The target is a restriction endonuclease from Chromatium okenii, possibly a single domain of the enzyme. The binding site lies toward the C-terminal end of the sequence, where a β-strand is flanked by helices and loops.

Target sequence: MSPIQYEQYCAKILNHTGWRARTTVASGDQGADVFAEKNGIIVVIQCKLYYSANVGNKAVQEVYAAKGFYNAHKAFVVSNASYTNSACQLASKLGVFLIHHDDLNRLDSLLVSSAS

The binder is a 125-residue nanobody with this starting sequence: QVQLVESGGGSVQAGGSLRLSCAASGTIGGFANMGWFRQAPGKEREGVAALYTGDGSTYYADSVKGRFTVSLDNAKNTVYLQMNSLKPEDTALYYCAATPVLLRNPFNPRFMAYWGQGTQVTVSA

Folding the sequences together gives this model.
């Protein structure tokens, strides 16, 4: 699976679970690979497909910047791989969430306990 | 730096209650999962109770279901464990853990990013 196919796969999962999701332009201009909206909540997502490495804090930095640019309510990194300790530390500080693509169907569970 | 600080451990007679607290200190943005683990002497660390911080969903080990309640104060980044109807087999060192990773299994210790030092709970017959 190519990185672009992975982004499309992630967007497809979100669309199947009631989000209006799209991949961004191939350039990834503002640090997000997927933009999604549901019930007035906007999320931005950085997708990382790795076979032999863990996801580092650069992905967290990128999606945090995208959160600001798109005025998103939440930012996520989605990956098939594990995350480094430095990625977890930065994500905790910035309020970025880290998930496996198999958990994209539970994205709602991270967002709205206080808003519902 | 994020630190998790447990409190509320102690000794109690069987049938009694204790309430554990775990406060996150330092600079944090948020966690996806928080919860409690325990380790009795000579045993492996096991999950006790956990929650997802977004929707508040809670999960319990079968051995504590109906007796323990986990809860979160989002404003203080503090997780609590109310332990009722305590049994001698609940005797263990109790650890708080937290992670920004959304876990399919909320009791998987491999993916916890932060651990507390633990607080001892001892239940006498």
């Amino acid at each position: 699976m190519s990185p672009i196919q992975y982004e499309q796969y992630c967007a497809k999962i979100l669309n199947h679970t009631g989000w209006r999701a799209r991949t961004t332009v191939a350039s990834g201009d503002q640090g997000a690979d997927v933009f999604a909206e549901k019930n007035g909540i906007i999320v931005v997502i950085q997708c990382k497909l790795y076979y032999s490495a863990n996801v580092g804090n650069k992905a967290v930095q990128e999606v945090y910047a995208a959160k600001g640019f798109y005025n998103a309510h939440k930012a996520f990194v989605v990956s098939n791989a594990s995350y480094t300790n430095s990625a977890c530390q930065l994500a905790s500080k910035l309020g970025v969430f880290l998930i496996h693509h198999d958990d994209l169907n539970r994205l709602d569970s991270l967002l709205v306990s206080s808003a519902s | 730096q994020v630190q998790l600080v447990e409190s509320g451990g102690g000794s109690v007679q069987a049938g009694g209650s204790l309430r554990l607290s775990c406060a996150a200190s330092g600079t944090i943005g948020g966690f996806a999962n928080m919860g409690w683990f325990r380790q009795a002497p000579g045993k492996e660390r096991e999950g006790v109770a956990a929650l997802y911080t977004g929707d508040g969903s809670t999960y319990y080990a079968d051995s504590v279901k109906g007796r323990f309640t986990v809860s979160l104060d989002n404003a203080k980044n503090t997780v609590y464990l109310q332990m009722n109807s305590l049994k001698p087999e609940d005797t263990a060192l109790y650890y708080c853990a937290a992670t920004p990773v959304l876990l399919r299994n909320p009791f998987n210790p491999r993916f916890m990013a932060y651990w507390g030092q633990g607080t001892q709970v001892t239940v006498s017959a």

Both chains are numbered sequentially, without an antibody numbering scheme. All structures and binding effects described here are computed predictions, not laboratory measurements.

Initially, CDR3 residues Pro100 and Leu102 form backbone hydrogen bonds with Leu98 in the target strand. CDR1 meets target Ser92, and CDR2 reaches target Arg106 and Ser109. Each mutant is made from, and compared with, the best design so far, called the working design.

## Mutant 1: V101A/Y114V

All told, the V101A/Y114V mutant is predicted to bind more weakly. In the working design's CDR3, Val101 rests against target Leu98, and Tyr114 against target Gln89 and Ser92. Smaller side chains may give up that packing, but the mutant cannot be placed reliably on the target.

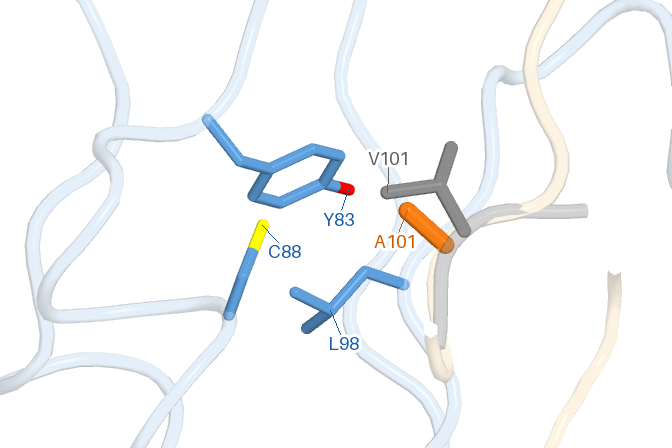
V101A near target Tyr83, Cys88 and Leu98, with the old side chain gray, the new one orange and target residues blue. These views use one predicted model apiece and draw its polar contacts as dashes; the text counts only contacts that most of the models share.

## Mutant 2: I28M/G29D

I28M/G29D in CDR1 is expected to lower affinity. Binder Ile28 only grazes target Ser92 and Lys93, while binder Gly29 shares a backbone hydrogen bond with that serine. Losing glycine's flexibility could disturb the bond, although the mutant's contacts are uncertain.

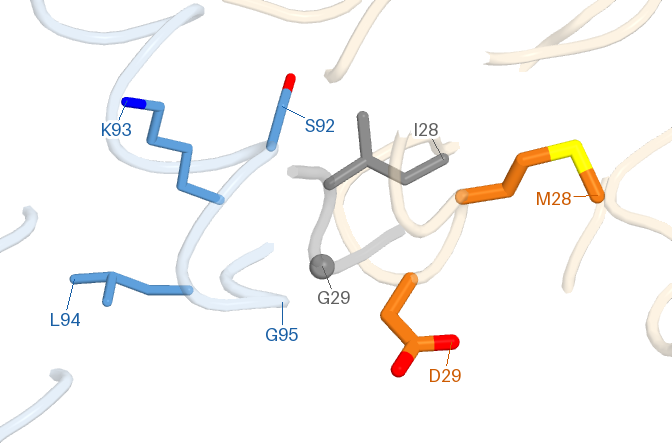
I28M/G29D overlaid on the earlier pose, beside target Ser92, Lys93 and Leu94.

## Mutant 3: D55F/L102I

Once D55F/L102I is introduced, the modelled interaction weakens. Asp55 in CDR2 contacts target Ser109, and Leu102 in CDR3 lies among target Ile99, Asp103 and Leu110. Isoleucine branches closer to the backbone and may fit there poorly, but no dependable arrangement emerges to separate the two replacements.

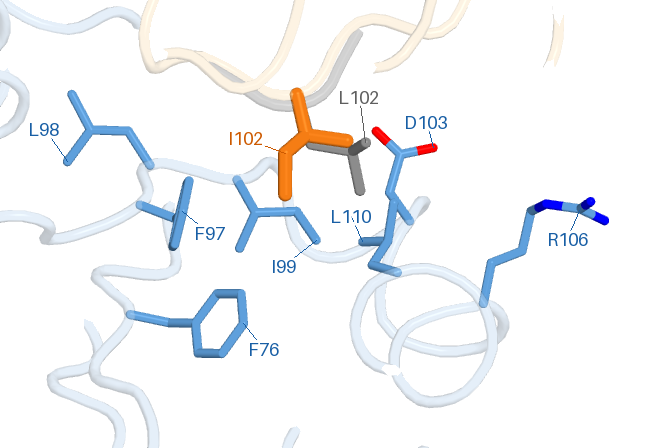
L102I among target Leu98, Ile99, Asp103 and Leu110.

## Mutant 4: P100N/F111E

The predicted change in binding for P100N/F111E, both in CDR3, is a large increase. Binder Asn100 keeps the backbone bond to target Leu98 and trades proline's packing against target Cys88 and Ala91 for hydrogen bonds to Ser92 and the Val96 backbone. Binder Phe111 hardly reaches target Ser82, whereas Glu111 bonds to the backbone of target Tyr83.

Both new side chains plausibly satisfy exposed backbone groups. The binder also shifts, bringing its Val101 onto target Cys88 and its Ala113 onto target Gln89, while its Asp55 leaves target Ser109. This mutant becomes the working design.

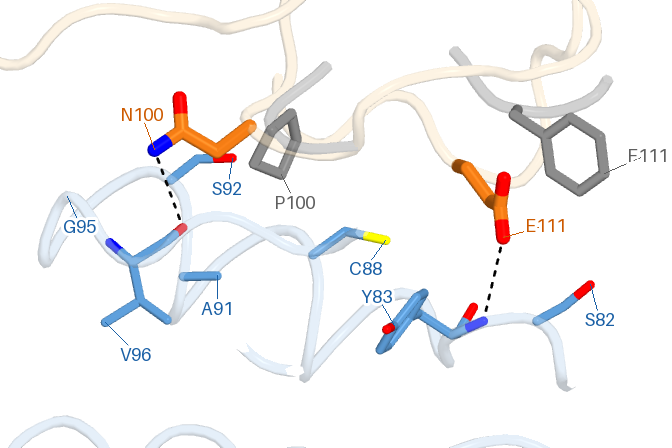
P100N/F111E with target Tyr83, Ser92 and Val96.

## Mutant 5: A32L/G54S

With A32L/G54S, the computed interface is better than that of the working design. Leu32 in CDR1 meets target Phe97 as alanine does, perhaps covering more of the ring. Position 54 in CDR2 remains marginal, with serine skimming target Arg106, Ser109 and Leu110. The contacts do not reveal which replacement helps, and both are carried forward.

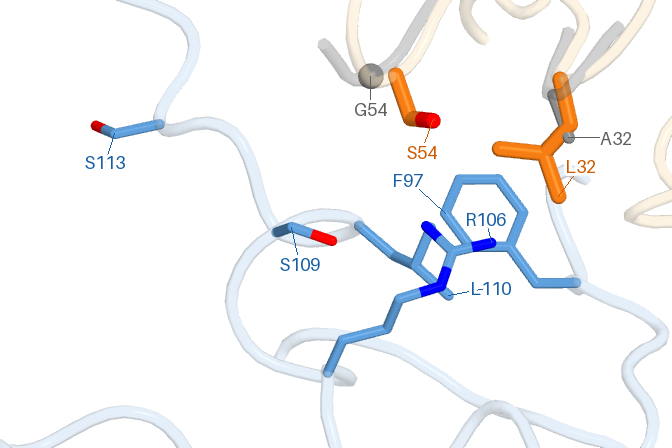
A32L/G54S with target Phe97, Arg106, Ser109 and Leu110.

## Mutant 6: V101I/E111N

What V101I/E111N does to this binder is sharply lower its predicted affinity. In CDR3, Val101 fits against target Tyr83, Cys88 and Leu98, and Glu111 bonds to the backbone of the same tyrosine. Isoleucine may crowd this patch, or the shorter asparagine may miss the bond. The mutant's placement is too uncertain to tell.

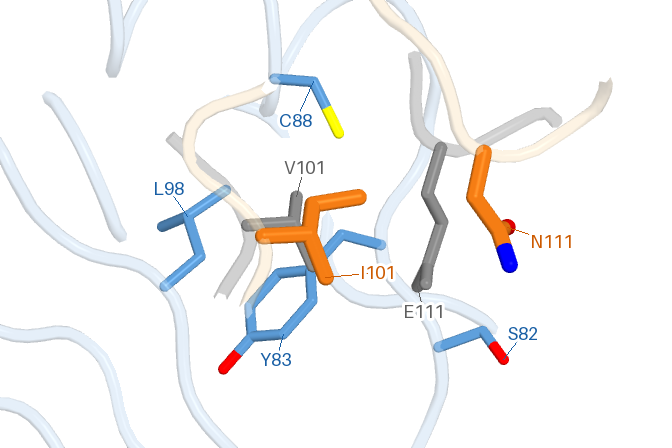
V101I/E111N with target Ser82, Tyr83, Cys88 and Leu98.

## Mutant 7: G26S/Y114F

Overall, the G26S/Y114F mutant is predicted to bind more weakly. Gly26 in CDR1 bonds through its backbone to target Lys93, whereas serine holds no lasting contact. Phe114 in CDR3 lies against target Gln89, Ser92 and Lys93 but lacks the hydroxyl that bonds to the Gln89 backbone. These losses apparently outweigh a salt bridge gained between binder Arg104 and target Asp103.

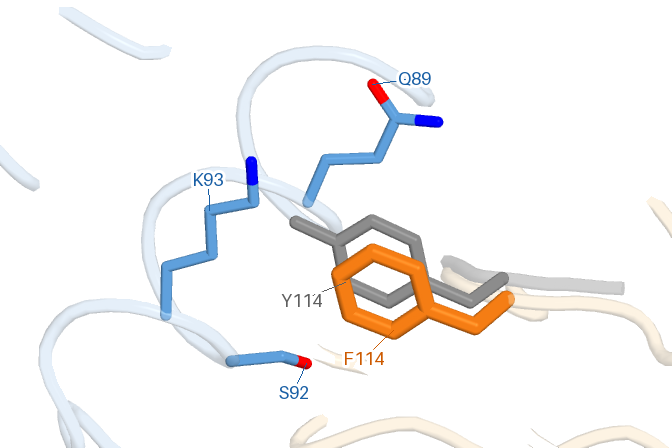
Y114F beside target Gln89, Ser92 and Lys93.

## Mutant 8: F31Y/N100P

F31Y/N100P is expected to lower affinity greatly. In CDR1, Tyr31 hydrogen-bonds to target Ser92, which phenylalanine simply leans on. In CDR3, Pro100 retains the bond to target Leu98 but loses those to Ala91, Ser92 and Val96. Proline's inability to donate hydrogen bonds is a likely cause, though F31Y may contribute.

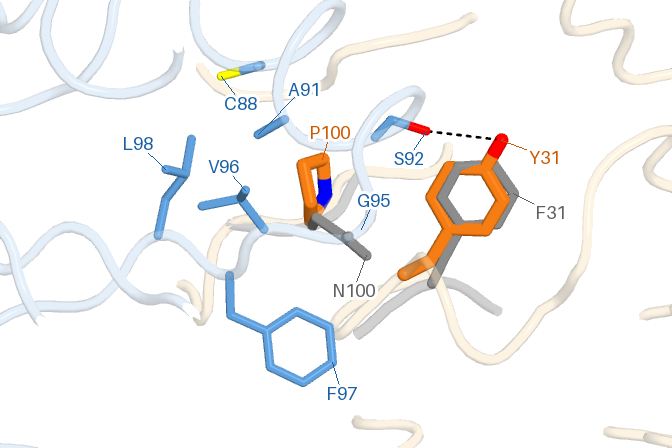
F31Y/N100P with target Ala91, Ser92, Val96 and Leu98.

## Mutant 9: N100L/V101I

Once N100L/V101I enters CDR3, the modelled interaction weakens markedly, leaving no well-defined binding mode. Leucine approximates asparagine's shape but cannot reproduce its side-chain bonds to the backbone of target Ala91 and Val96. Isoleucine may again be too bulky beside target Cys88.

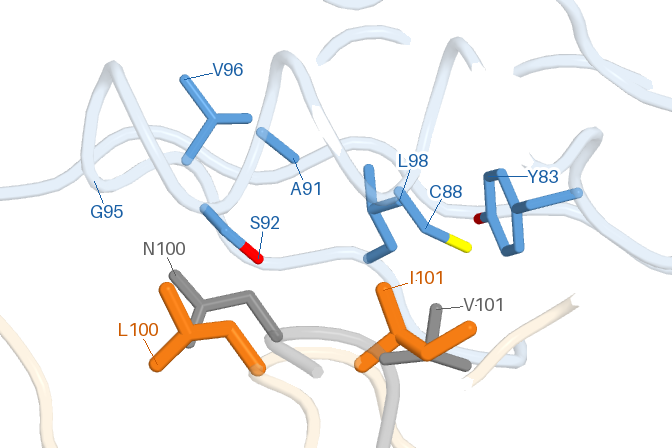
N100L/V101I near target Cys88, Ala91, Val96 and Leu98.

## Mutant 10: N100V/R104N

For N100V/R104N in CDR3, the predicted change in binding is a large decrease. Valine removes the amide that engages the target backbone. Binder Arg104 hydrogen-bonds to target His100 and forms a salt bridge with target Asp102, a pairing that neutral asparagine cannot make. Either loss could matter, and the new contacts remain unresolved.

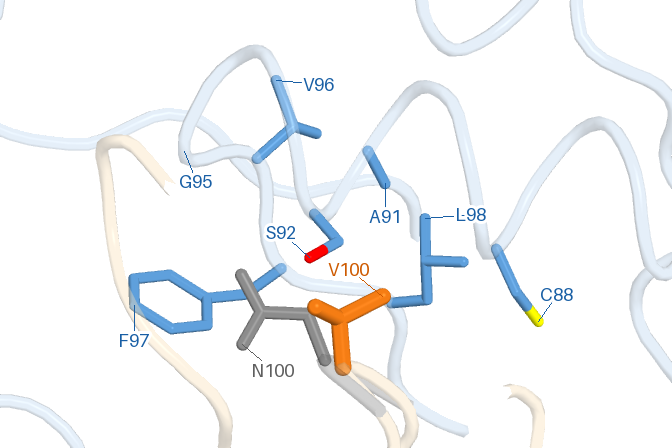
N100V near target Ala91, Ser92, Val96 and Phe97.

## Mutant 11: F31W/R104S

The computed interface for F31W/R104S is far worse than that of the working design, with no trustworthy placement. Tryptophan adds bulk where binder Phe31 meets target Ser92. Serine lacks the reach and charge that binder Arg104 offers target His100 and Asp102. This second setback suggests that the arginine matters, without isolating it.

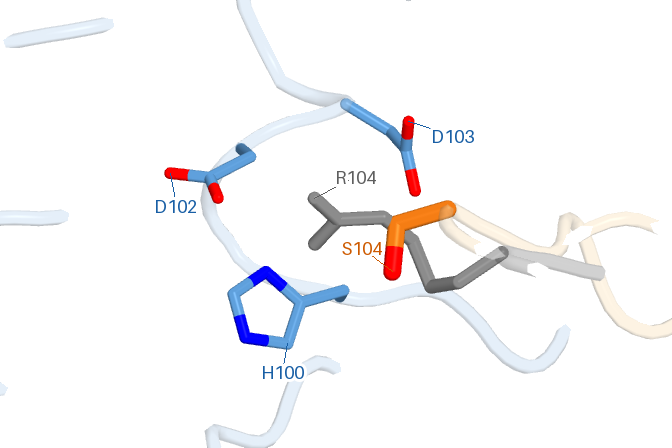
R104S beside target His100, Asp102 and Asp103.

## Mutant 12: S54Y/D55Y

The effect of S54Y/D55Y in CDR2 is to raise predicted affinity. Binder Ser54 only brushes the target, and binder Asp55 has no consistent partner. Tyr54 now lies against target Phe97 and Leu110, and its neighbour Tyr55 against target Arg106, Ser109 and Leu110. The rings probably bury surface beyond the reach of short side chains. Both replacements join the working design.

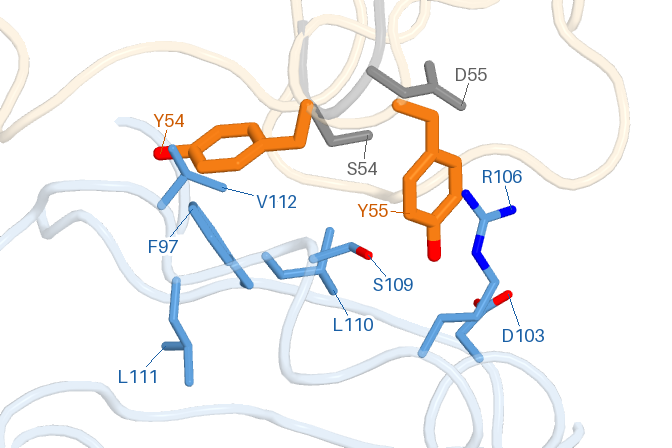
S54Y/D55Y with target Phe97, Arg106, Ser109 and Leu110.

## Mutant 13: I28L/L32M

All told, the I28L/L32M mutant is predicted to bind about as well as the working design. These CDR1 positions keep their respective target partners, Leu94 and Phe97. Binder Leu28 adds a backbone bond to target Lys93, perhaps offset by CDR3 losses at target Ser82, Tyr83 and Ala91. Neither replacement is kept.

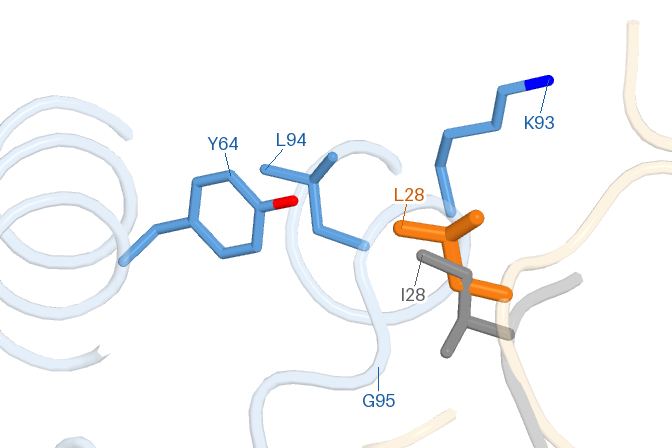
I28L near target Tyr64, Lys93 and Leu94.

## Mutant 14: L32V/Y55E

L32V/Y55E is expected to lower affinity. Binder Val32 still meets target Phe97 and adds Leu110. Binder Glu55 keeps only target Ser109 from tyrosine's partners and forms no salt bridge with target Arg106. Reduced aromatic coverage may explain the decline, along with CDR3 contacts lost at target Tyr83 and Ala91.

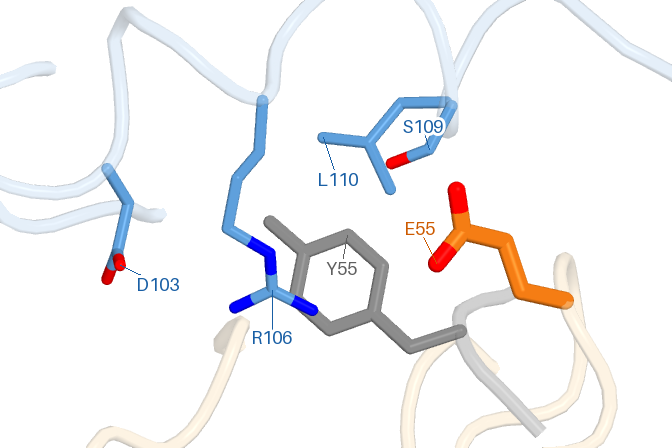
Y55E beside target Arg106, Ser109 and Leu110.

## Mutant 15: G26D/Y54W

Once G26D/Y54W is introduced, the modelled interaction weakens substantially, even though Asp26 in CDR1 gains a salt bridge with target Lys93. In CDR2, Trp54 leaves target Phe97 for Arg106, Leu107 and Ser109 while retaining Leu110. Binder Tyr55 and Leu102 both lose target Leu110, suggesting that the larger ring displaces its neighbours.

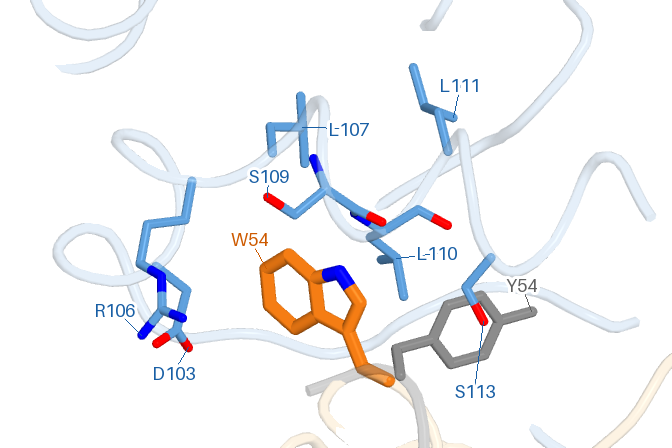
Y54W with target Arg106, Leu107, Ser109 and Leu110.

## Mutant 16: I28Y/A113L

The predicted change in binding for I28Y/A113L is a steep decrease. Ile28 in CDR1 contacts target Leu94, and Ala113 in CDR3 sits against target Cys88 and Gln89. Either position may lack room for a larger residue, but there is no reliable mutant complex to confirm this.

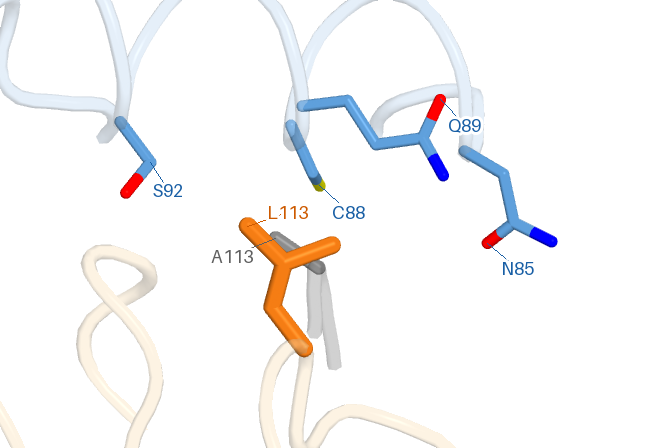
A113L beside target Asn85, Cys88, Gln89 and Ser92.

## Final design and target preferences

The best design is mutant 12, which carries A32L/G54Y/D55Y/P100N/F111E and is predicted to bind far better than the starting nanobody.

Final sequence: QVQLVESGGGSVQAGGSLRLSCAASGTIGGFLNMGWFRQAPGKEREGVAALYTYYGSTYYADSVKGRFTVSLDNAKNTVYLQMNSLKPEDTALYYCAATNVLLRNPFNPREMAYWGQGTQVTVSA

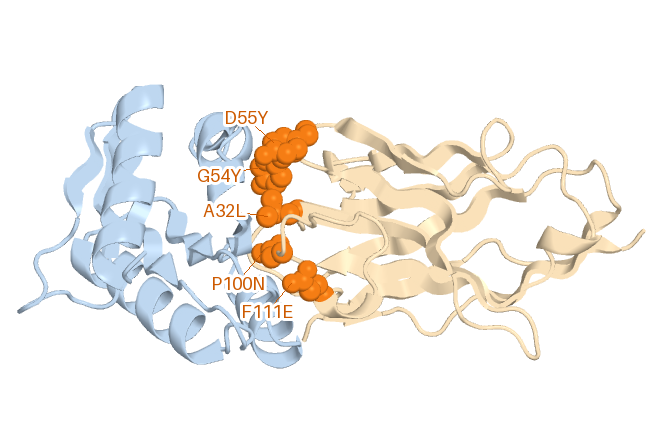
The final complex, with the target pale blue, the binder pale orange and side chains that differ from the start as orange spheres.

Because replacements come in pairs, preferences at single positions are inferences. The predictions favor a CDR3 that pairs its backbone with target Leu98 and offers polar side chains to other backbone groups: binder Asn100 to target Ala91 and Val96, binder Glu111 to target Tyr83, and binder Tyr114 to target Gln89. Around these, they favor keeping the binder's compact Val101 and Ala113, its hydrophobic Leu102, and its long Arg104 near target His100.

In the other loops, the predictions favor aliphatic residues at binder positions 28 and 32, against target Leu94 and Phe97, and phenylalanine at 31, against target Ser92. Tyrosines at binder positions 54 and 55 suit the patch around target Leu110. They disfavor binders with a nonpolar residue at 100, added bulk at 31, 101 or 113, a short side chain at 104, tryptophan at 54, an acid at 55, or replacements of the glycines at 26 and 29.